# Computed Mutations in a Minibinder Against a DUF4440 Domain-Containing Protein

The target was a DUF4440 domain-containing protein from Hyphomonadaceae.

Target sequence: MKTYKTGLAGGLAALTLAGCVAIDATDVQLHAAPTMSAAEAAALVQARNDDFEALFAAKDAAGLASQMYTKDGRIVPPDAPDQVGHEAIAAYWTGAMTVLGSVDLKTVEAVPAGETHISERTHVTLYAEDGTAIGGGKAVILWTLEDGVWKMQWDSWNDGPVE

Starting binder, a minibinder of 80 residues: SSRRRRRLIRRLIRLARRYIAEGASSEEFIKALFDAIDDFDDDDDDDDDARALRRLLRRLRRKPRSMPSIILALIAALNS

Co-folded model of the target and the binder:
Amino acid sequence: MKTYKTGLAGGLAALTLAGCVAIDATDVQLHAAPTMSAAEAAALVQARNDDFEALFAAKDAAGLASQMYTKDGRIVPPDAPDQVGHEAIAAYWTGAMTVLGSVDLKTVEAVPAGETHISERTHVTLYAEDGTAIGGGKAVILWTLEDGVWKMQWDSWNDGPVE
Amino acid sequence: SSRRRRRLIRRLIRLARRYIAEGASSEEFIKALFDAIDDFDDDDDDDDDARALRRLLRRLRRKPRSMPSIILALIAALNS
Repeated sequence: MKTYKTGLAGGLAALTLAGCVAIDATDVQLHAAPTMSAAEAAALVQARNDDFEALFAAKDAAGLASQMYTKDGRIVPPDAPDQVGHEAIAAYWTGAMTVLGSVDLKTVEAVPAGETHISERTHVTLYAEDGTAIGGGKAVILWTLEDGVWKMQWDSWNDGPVE
Repeated sequence: SSRRRRRLIRRLIRLARRYIAEGASSEEFIKALFDAIDDFDDDDDDDDDARALRRLLRRLRRKPRSMPSIILALIAALNS
């Protein structure tokens, strides 16, 4: 119920104004910030993983870096140096795309943290150009909300096994 | 030099594509990588990139790894 009426003013007696704006109490948000459910978070990051897969298949390394990673995004690979920022990340995936045809990123679990962060467990399958599965691994991804878009801040993985 | 590094990278990628297409084992691939680095470094230069790559390959050889795991580690190391 909203109220805004001029009719209660005091100088106005308010503006017990017949036209007062009523505040609609049913529109009052909870004082605690709403959080998404784990199922909602998993669906959301799976959709973003689908975006990653499409950009990878299109061999769009620059788009992959800018659309999937935050400005300070970090790839944390096993046995190799971290790749930090869009320039390094694009160069990294450019190299990977010369030997990999596609990737499959399956969201196993997602844990929301407030309204701006999601932690994800991911299973990875790597494919050659001819569609043969040639490797895989498991990842823990920190997703964050950057300018209204969910992007990876930390992209960390190892070679598995998943079980 | 940066020209030598680019030649090395291109050679390693070409080798990776061939070994993936042939379905070769990771052990065969690592051995071929060592041979390619040795051929590249055959002119008596003490090449820092070749030395760093040999150290990486010795570390990667310590346990079983998939072909793409090796390739991604090489890419990350050379990207630095």

No binding was measured for this text; every structure and every effect described here is a computed prediction.

## R65K

The first round replaced Arg65, in the loop before the binder's last helix, with lysine. Arg65 formed a salt bridge with the target's Asp79. Carrying R65K, the binder was predicted to attach to the target with about equal firmness, so the starting design was kept. Lys65 held the salt bridge with Asp79 and added one with the target's Asp159, while the binder's Lys63 also paired with Asp79. The likely reason for the small effect is that both side chains are positively charged and suit this acidic patch.

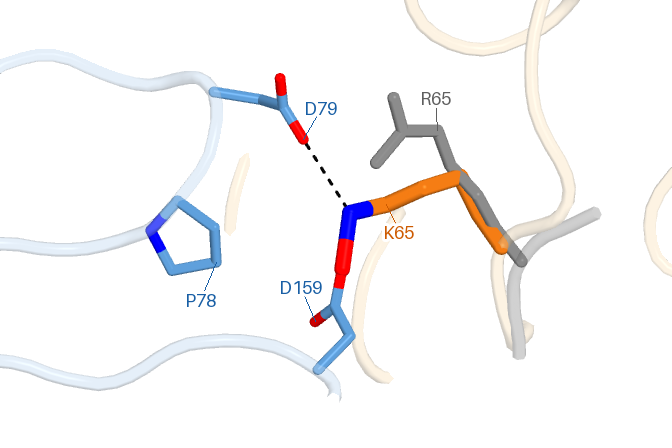
Close-up of R65K with the old side chain in gray, the new one in orange and the target's Pro78, Asp79 and Asp159 in blue. In every panel, a dashed line is a polar contact in that particular model; only those that persist from model to model count as bonds in the text.

## N79Y

Asn79 lay near the end of the last helix, where it hydrogen-bonded to the target's Gln83. N79Y exchanged this small polar side chain for a large aromatic one. Applied to the starting design, it was predicted to be roughly binding-neutral, and it was not carried forward. Tyr79 lost the hydrogen bond and made only slight contact with the target's Ala91. Elsewhere, the binder's Ser66 gained a hydrogen bond to Asp159, which may have offset part of the loss.

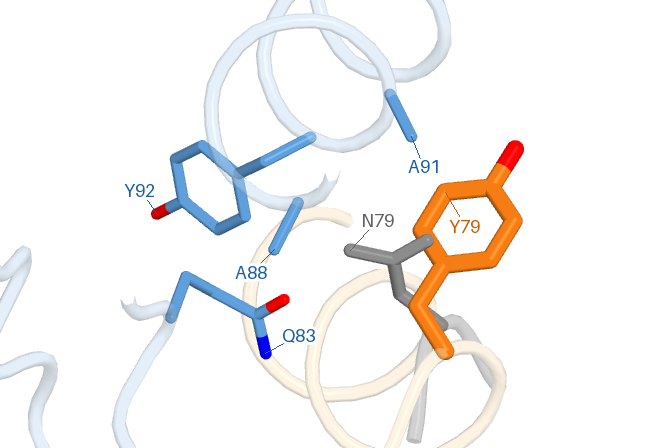
Close-up of N79Y with the target's Gln83, Ala88, Ala91 and Tyr92.

## S69A and I75P

Two mutations in the last helix were made together. Ser69 hydrogen-bonded to the target's Asp159, and Ile75 packed against Tyr92 and Gly95 on a target helix. The pair yielded what was predicted to be a far looser binder, and the starting design stayed in place. Neither new residue could be placed reliably in the model. Proline tends to disrupt helices, which probably contributed, but S69A also removed a polar group and the two effects cannot be separated.

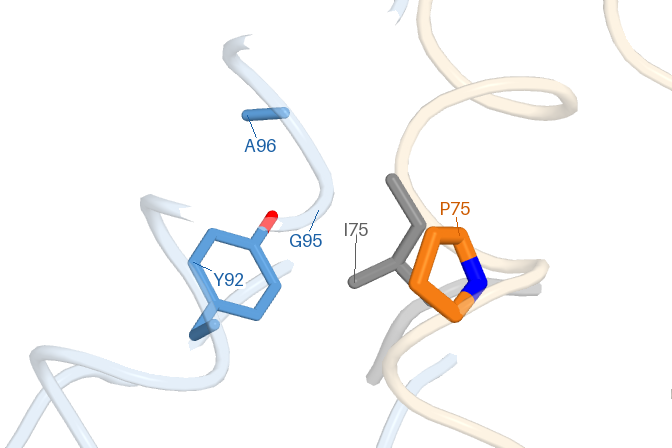
Close-up of I75P with the target's Tyr92, Gly95 and Ala96.

## I75Y

This round changed Ile75 alone, replacing a compact greasy side chain with a bulky aromatic one. The original isoleucine packed on the target's Tyr92 and Gly95. Predicted binding with I75Y worsened greatly, and the mutation was dropped. The model gave no trustworthy position for Tyr75. Tyrosine is considerably larger than isoleucine, so a lack of room beside the target helix is a plausible cause.

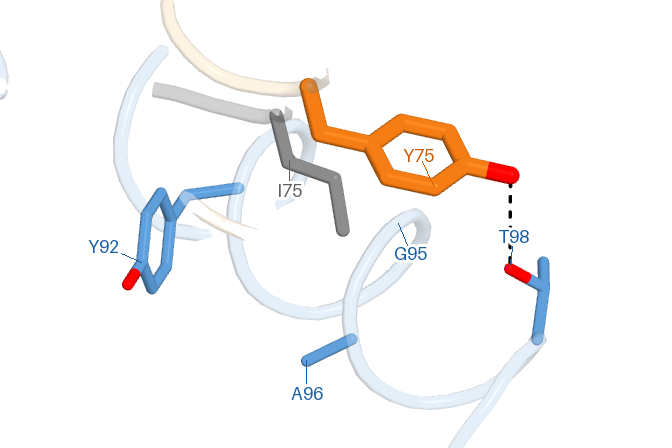
Close-up of I75Y with the target's Tyr92, Gly95, Ala96 and Thr98.

## I20K and P68M

Ile20, in the first helix, packed on the target's Ile134. Pro68, at the start of the last helix, covered Leu100, Leu126 and the same Ile134. The round introduced lysine at the first position and methionine at the second. In this double variant, the bond with the target was predicted to be far weaker than in the best design so far, which therefore remained the starting one. Neither replacement settled into a dependable pose. A charged lysine is a poor match for a greasy isoleucine, though the share owed to P68M is unknown.

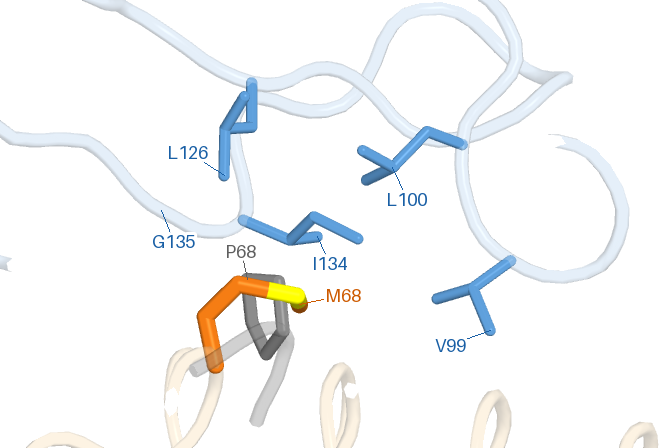
Close-up of P68M with the target's Val99, Leu100, Leu126, Ile134 and Gly135.

## I71E and L72Y

Ile71 and Leu72 were neighbors in the last helix. Ile71 packed on the target's Val99, and Leu72 on Tyr92, Ala96 and Trp157. Together, I71E and L72Y were predicted to disfavor binding strongly, and neither was retained. No reliable contacts could be assigned to Glu71 or Tyr72. Placing a negative charge against Val99 probably hurt, but the pair does not show how much L72Y added.

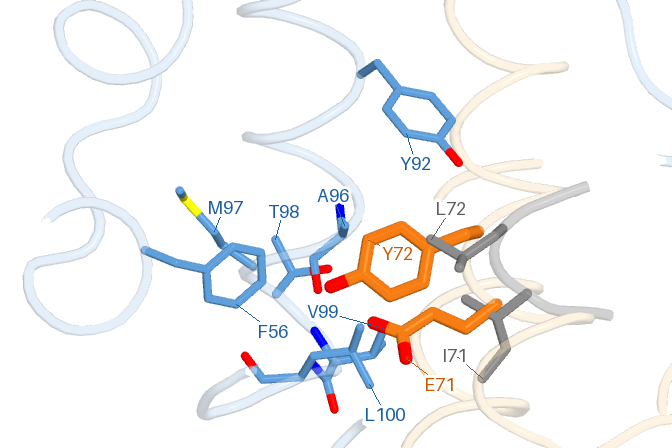
Close-up of L72Y and I71E, laid onto the earlier design's pose, with the target's Phe56, Tyr92, Ala96, Met97, Thr98, Val99 and Leu100.

## L74A and A76G

Leu74 had no steady contact with the target. Ala76, two residues further along the last helix, packed on Gln83 and Tyr92, and its backbone hydrogen-bonded to Gln83. Shortening both side chains appeared detrimental to predicted binding, and the starting design was kept again. Gly76 retained the backbone hydrogen bond but lost the packing. The binder's Ile13, Leu56 and Ala73 gained contacts with the target, so the contacts alone do not explain the decline.

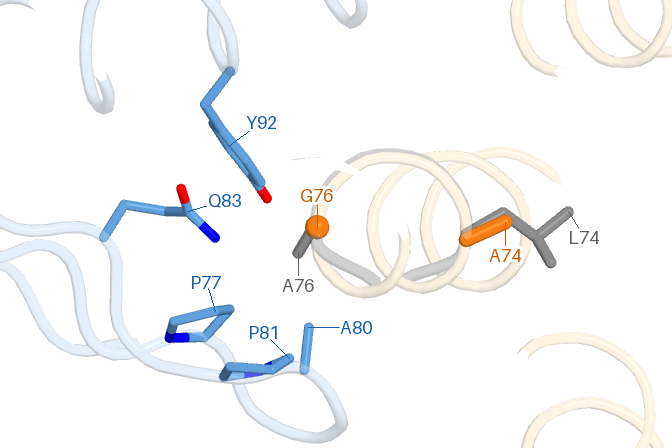
Close-up of A76G and L74A with the target's Pro77, Ala80, Pro81, Gln83 and Tyr92.

## R59P and L72A

Arg59, in the third helix, hydrogen-bonded through its side chain to the backbone of the target's Asp79. Leu72 packed on Tyr92, Ala96 and Trp157. Carrying R59P and L72A, the binder was predicted to attach much less firmly, and the pair was set aside. Pro59 had no steady target contact, while Ala72 reached only Pro78. The binder's Ser69 also lost its hydrogen bond to Asp159, although Ser66 gained one there. The smaller alanine probably filled the greasy site poorly, but R59P was changed at the same time.

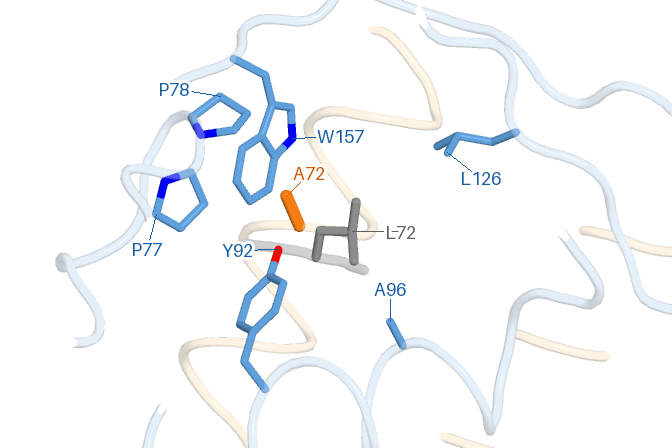
Close-up of L72A with the target's Pro77, Pro78, Tyr92, Ala96, Leu126 and Trp157.

## A73S and N79G

Ala73 lightly brushed the target's Pro78, Asp79 and Ala80, and Asn79 hydrogen-bonded to Gln83. A73S and N79G, applied together, were predicted to yield a looser binder, so the best design so far did not change. Ser73 gained a hydrogen bond to the backbone of Pro78, whereas Gly79 was left with only faint contact with Gln83. Losing the asparagine side chain may have outweighed the gain, though this pair cannot prove it.

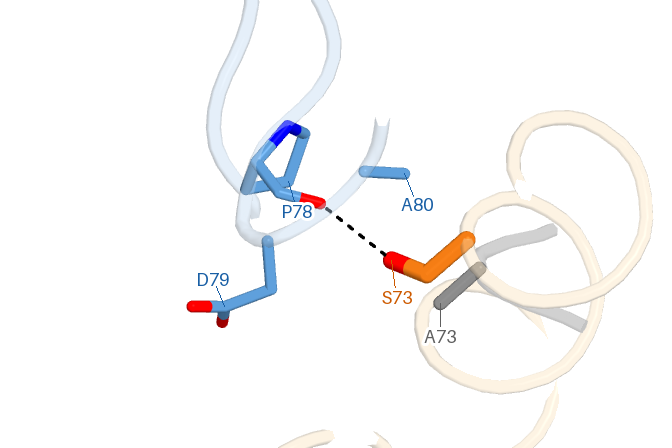
Close-up of A73S with the target's Pro78, Asp79 and Ala80.

## A76N

Here Ala76 was changed alone, to the larger and more polar asparagine. The alanine packed on Gln83 and Tyr92, with a backbone hydrogen bond to Gln83. Predicted binding worsened greatly with A76N, and the starting design went forward unchanged. The new side chain had no dependable placement. Added size, added polarity or both may have been unwelcome beside Tyr92.

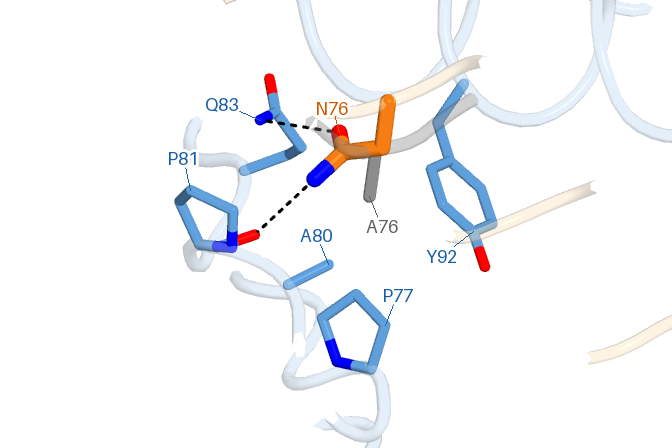
Close-up of A76N with the target's Pro77, Ala80, Pro81, Gln83 and Tyr92.

## P68A

Pro68 packed on the target's Leu100, Leu126 and Ile134, and this round trimmed it to alanine. In the P68A variant, the bond with the target was predicted to be far stronger than in the best design so far, and P68A became part of that design. Ala68 still packed on Leu126 and Ile134, and its backbone now hydrogen-bonded with that of Ile134, as did the backbone of the binder's Met67. Proline's backbone has less capacity for hydrogen bonding, which offers a likely reason for the gain.

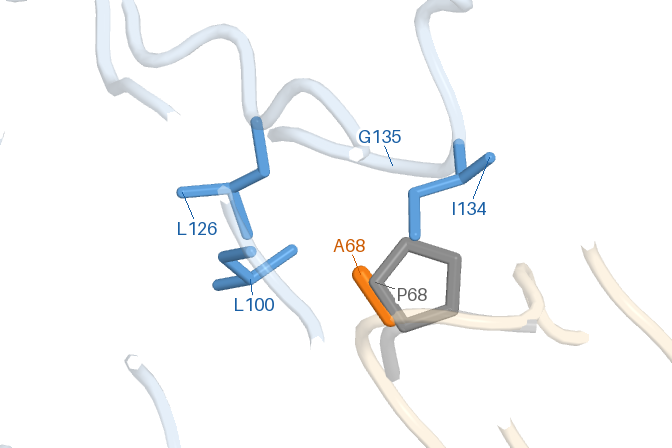
Close-up of P68A with the target's Leu100, Leu126, Ile134 and Gly135.

## S66M and A76L

In the design now carrying Ala68, Ser66 lightly met Ile134, Gly135 and Gly136. Ala76 packed on Tyr92 and kept its backbone hydrogen bond to Gln83. Applied to this design, S66M and A76L were predicted to disfavor binding strongly, and both were discarded. Neither Met66 nor Leu76 found a reliable pose. Both substitutions added bulk, which may have been hard to accommodate, but their effects remain entangled.

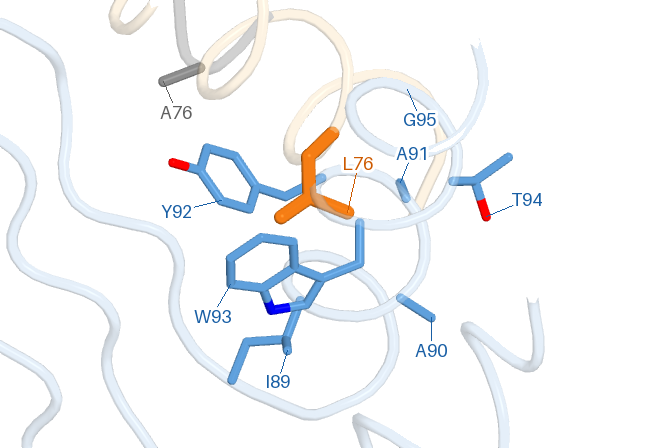
Close-up of A76L, laid onto the earlier design's pose, with the target's Ile89, Ala90, Ala91, Tyr92, Trp93, Thr94 and Gly95.

## M67T and N79S

Met67 and the target's Ile134 shared a backbone hydrogen bond. Asn79 now hydrogen-bonded to Gln83 and to the backbone of Ala88, and packed on Gln83 and Ala91. M67T with N79S appeared highly detrimental to predicted binding, so the Ala68 design was kept. Thr67 retained only slight contact with Ile134, and Ser79 only slight contact with Gln83 and Ala91. The lost hydrogen bonds probably mattered, though not in known proportions.

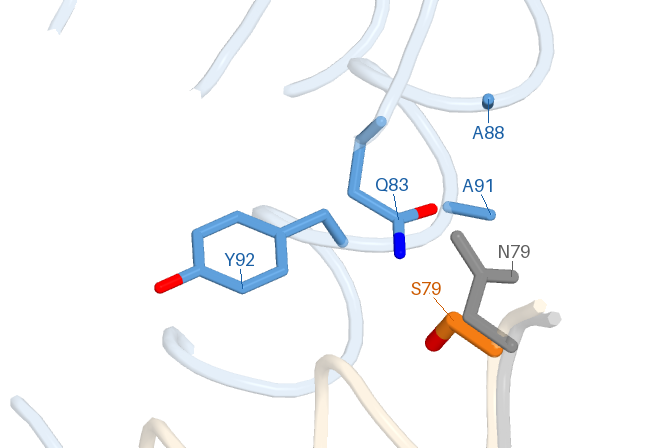
Close-up of N79S with the target's Gln83, Ala88, Ala91 and Tyr92.

## A16I and R17H

Ala16, in the first helix, grazed the target's Val99, and the side chain of its neighbor Arg17 hydrogen-bonded to the backbone of Thr98. With A16I and R17H, the binder was predicted to attach much less firmly, and the mutations were not adopted. Yet Ile16 packed on Val99, and His17 kept the hydrogen bond while also packing on Val99. The binder's Leu72 lost Trp157, but the contacts as a whole do not account for so large a drop.

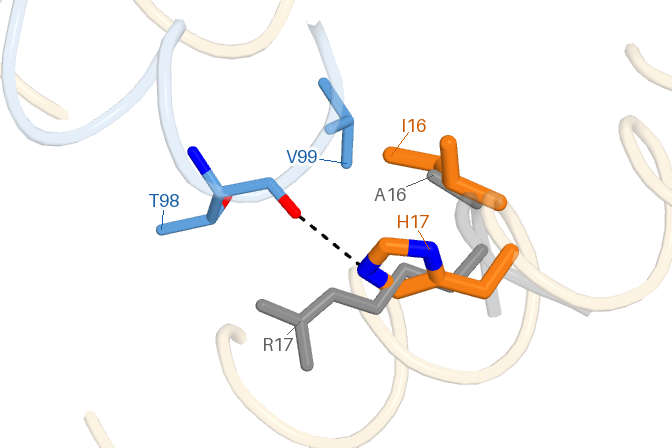
Close-up of R17H and A16I with the target's Thr98 and Val99.

## A76G and A77V

Ala76 packed on Tyr92 and hydrogen-bonded through its backbone to Gln83, while Ala77 only skimmed Pro81. This round removed a methyl group at the first position and added bulk at the second. A76G and A77V together were predicted to yield a tighter binder, and both entered the best design so far. Gly76 kept the backbone hydrogen bond, and Val77 packed on Ala80. Leu72 moved its packing from Ala96 and Trp157 to Leu100. The larger greasy surface of valine may have helped, but the pair was not split.

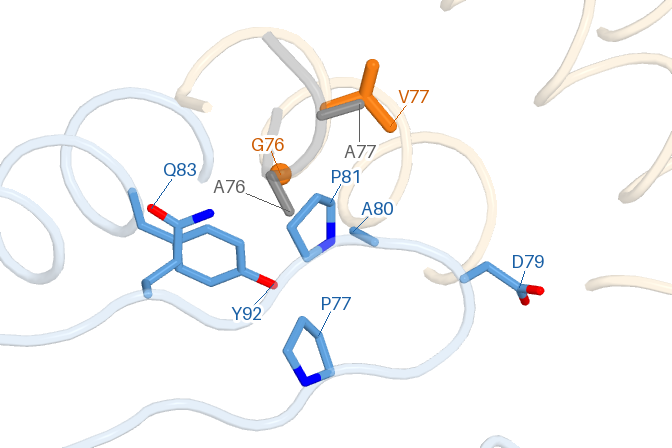
Close-up of A76G and A77V with the target's Pro77, Asp79, Ala80, Pro81, Gln83 and Tyr92.

## L56N and R59K

Both residues sat in the third helix, near the target's Asp79. Leu56 touched it lightly, and Arg59 made a salt bridge with it and a hydrogen bond to its backbone. Predicted binding with L56N and R59K worsened, leaving the best design so far as it was. Asn56 gained a hydrogen bond to the backbone of Asp79, but Lys59 had no steady target contact. The loss of Arg59's charge pairing is a plausible cause, although Val77 also lost its packing on Ala80.

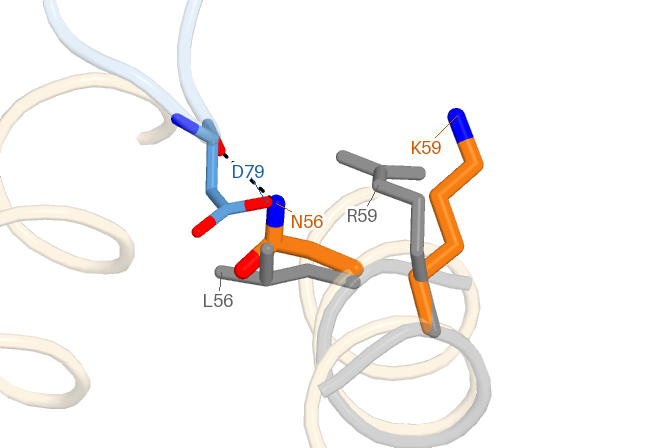
Close-up of L56N and R59K with the target's Asp79.

## R65K with Ala68, Gly76 and Val77 in place

In the improved design, Arg65 formed salt bridges with both Asp79 and Asp159. Replacing it with lysine was predicted to leave the bond with the target about as strong as in the best design so far, and arginine was retained. Lys65 preserved both salt bridges, in keeping with the positive charge the two residues share.

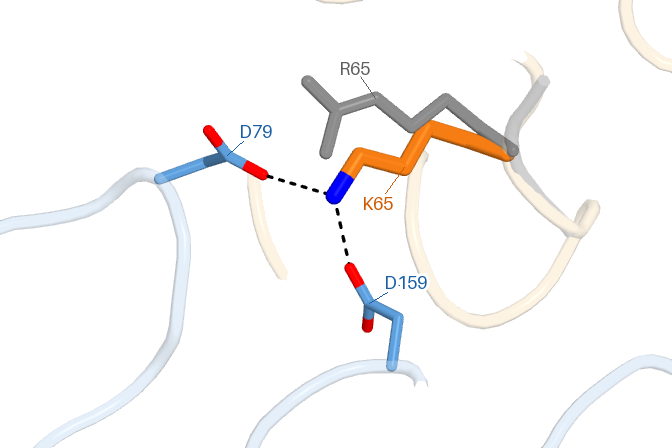
Close-up of R65K with the target's Asp79 and Asp159.

## R59H and N79V

Arg59 contacted Asp79 through a salt bridge and a backbone-directed hydrogen bond. Asn79 hydrogen-bonded to Gln83 and the backbone of Ala88, and packed on Gln83 and Ala91. R59H and N79V together appeared largely inconsequential for predicted binding and were not carried forward. His59 hydrogen-bonded to Asp79, while Val79 packed on Tyr92. These replacement contacts may have balanced those lost.

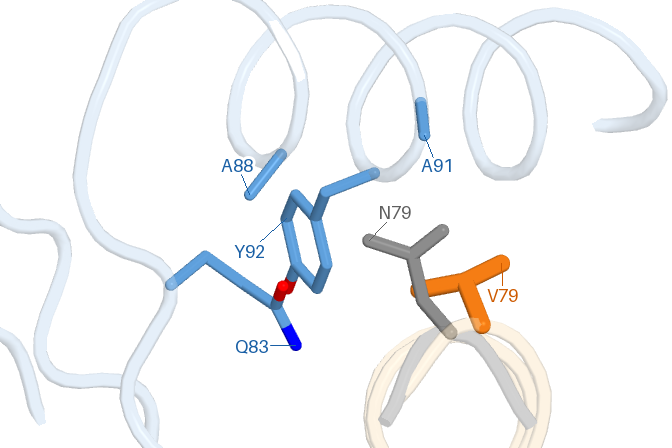
Close-up of N79V with the target's Gln83, Ala88, Ala91 and Tyr92.

## The final design

The best design overall carried P68A, A76G and A77V, and was predicted to bind far more strongly than the starting one.

Final binder sequence: SSRRRRRLIRRLIRLARRYIAEGASSEEFIKALFDAIDDFDDDDDDDDDARALRRLLRRLRRKPRSMASIILALIGVLNS

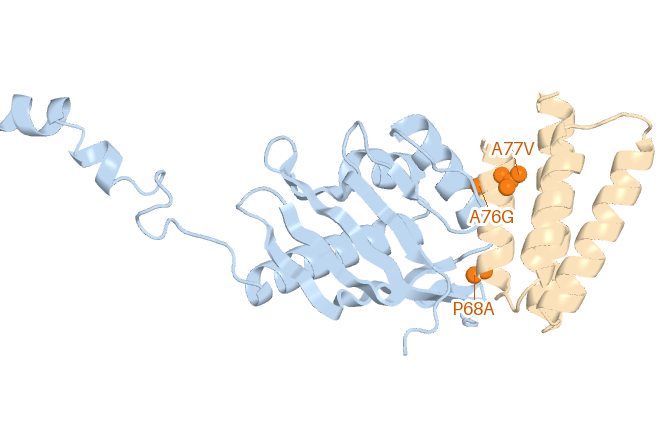
The whole final complex, with the target in pale blue, the binder in pale orange and the side chains that differ from the start as orange spheres.

## What this target wants from a binder

The predictions favor a last helix that is greasy, closely fitted and free of proline at position 68. Alanine there gave the clearest gain, alongside backbone pairing with the target's Ile134. Position 75 favors isoleucine against Tyr92 and Gly95: tyrosine alone was strongly disfavored, and proline failed in a pair.

Position 76 favors a very small residue. Asparagine alone was poor, and leucine failed in a pair. Glycine lost alongside L74A but won alongside A77V, so its own value is unsettled, as is that of Val77.

Positions 71 and 72 appear to suit greasy side chains facing Val99 and the surface around Tyr92 and Leu100, though every test there was a double mutation. Ile20, against Ile134, carries the same caveat.

Near Asp79 and Asp159, the predictions favor positive charge. Arginine and lysine were interchangeable at position 65, but not evidently at 59, where lysine and proline appeared in losing pairs and histidine in a neutral one. Position 79 was more tolerant: tyrosine alone was neutral, as was valine in a pair, while glycine and serine occurred only in losing pairs. The features to avoid are therefore bulk at 75 and 76, proline at 68 and, more tentatively, charge placed against the greasy patches.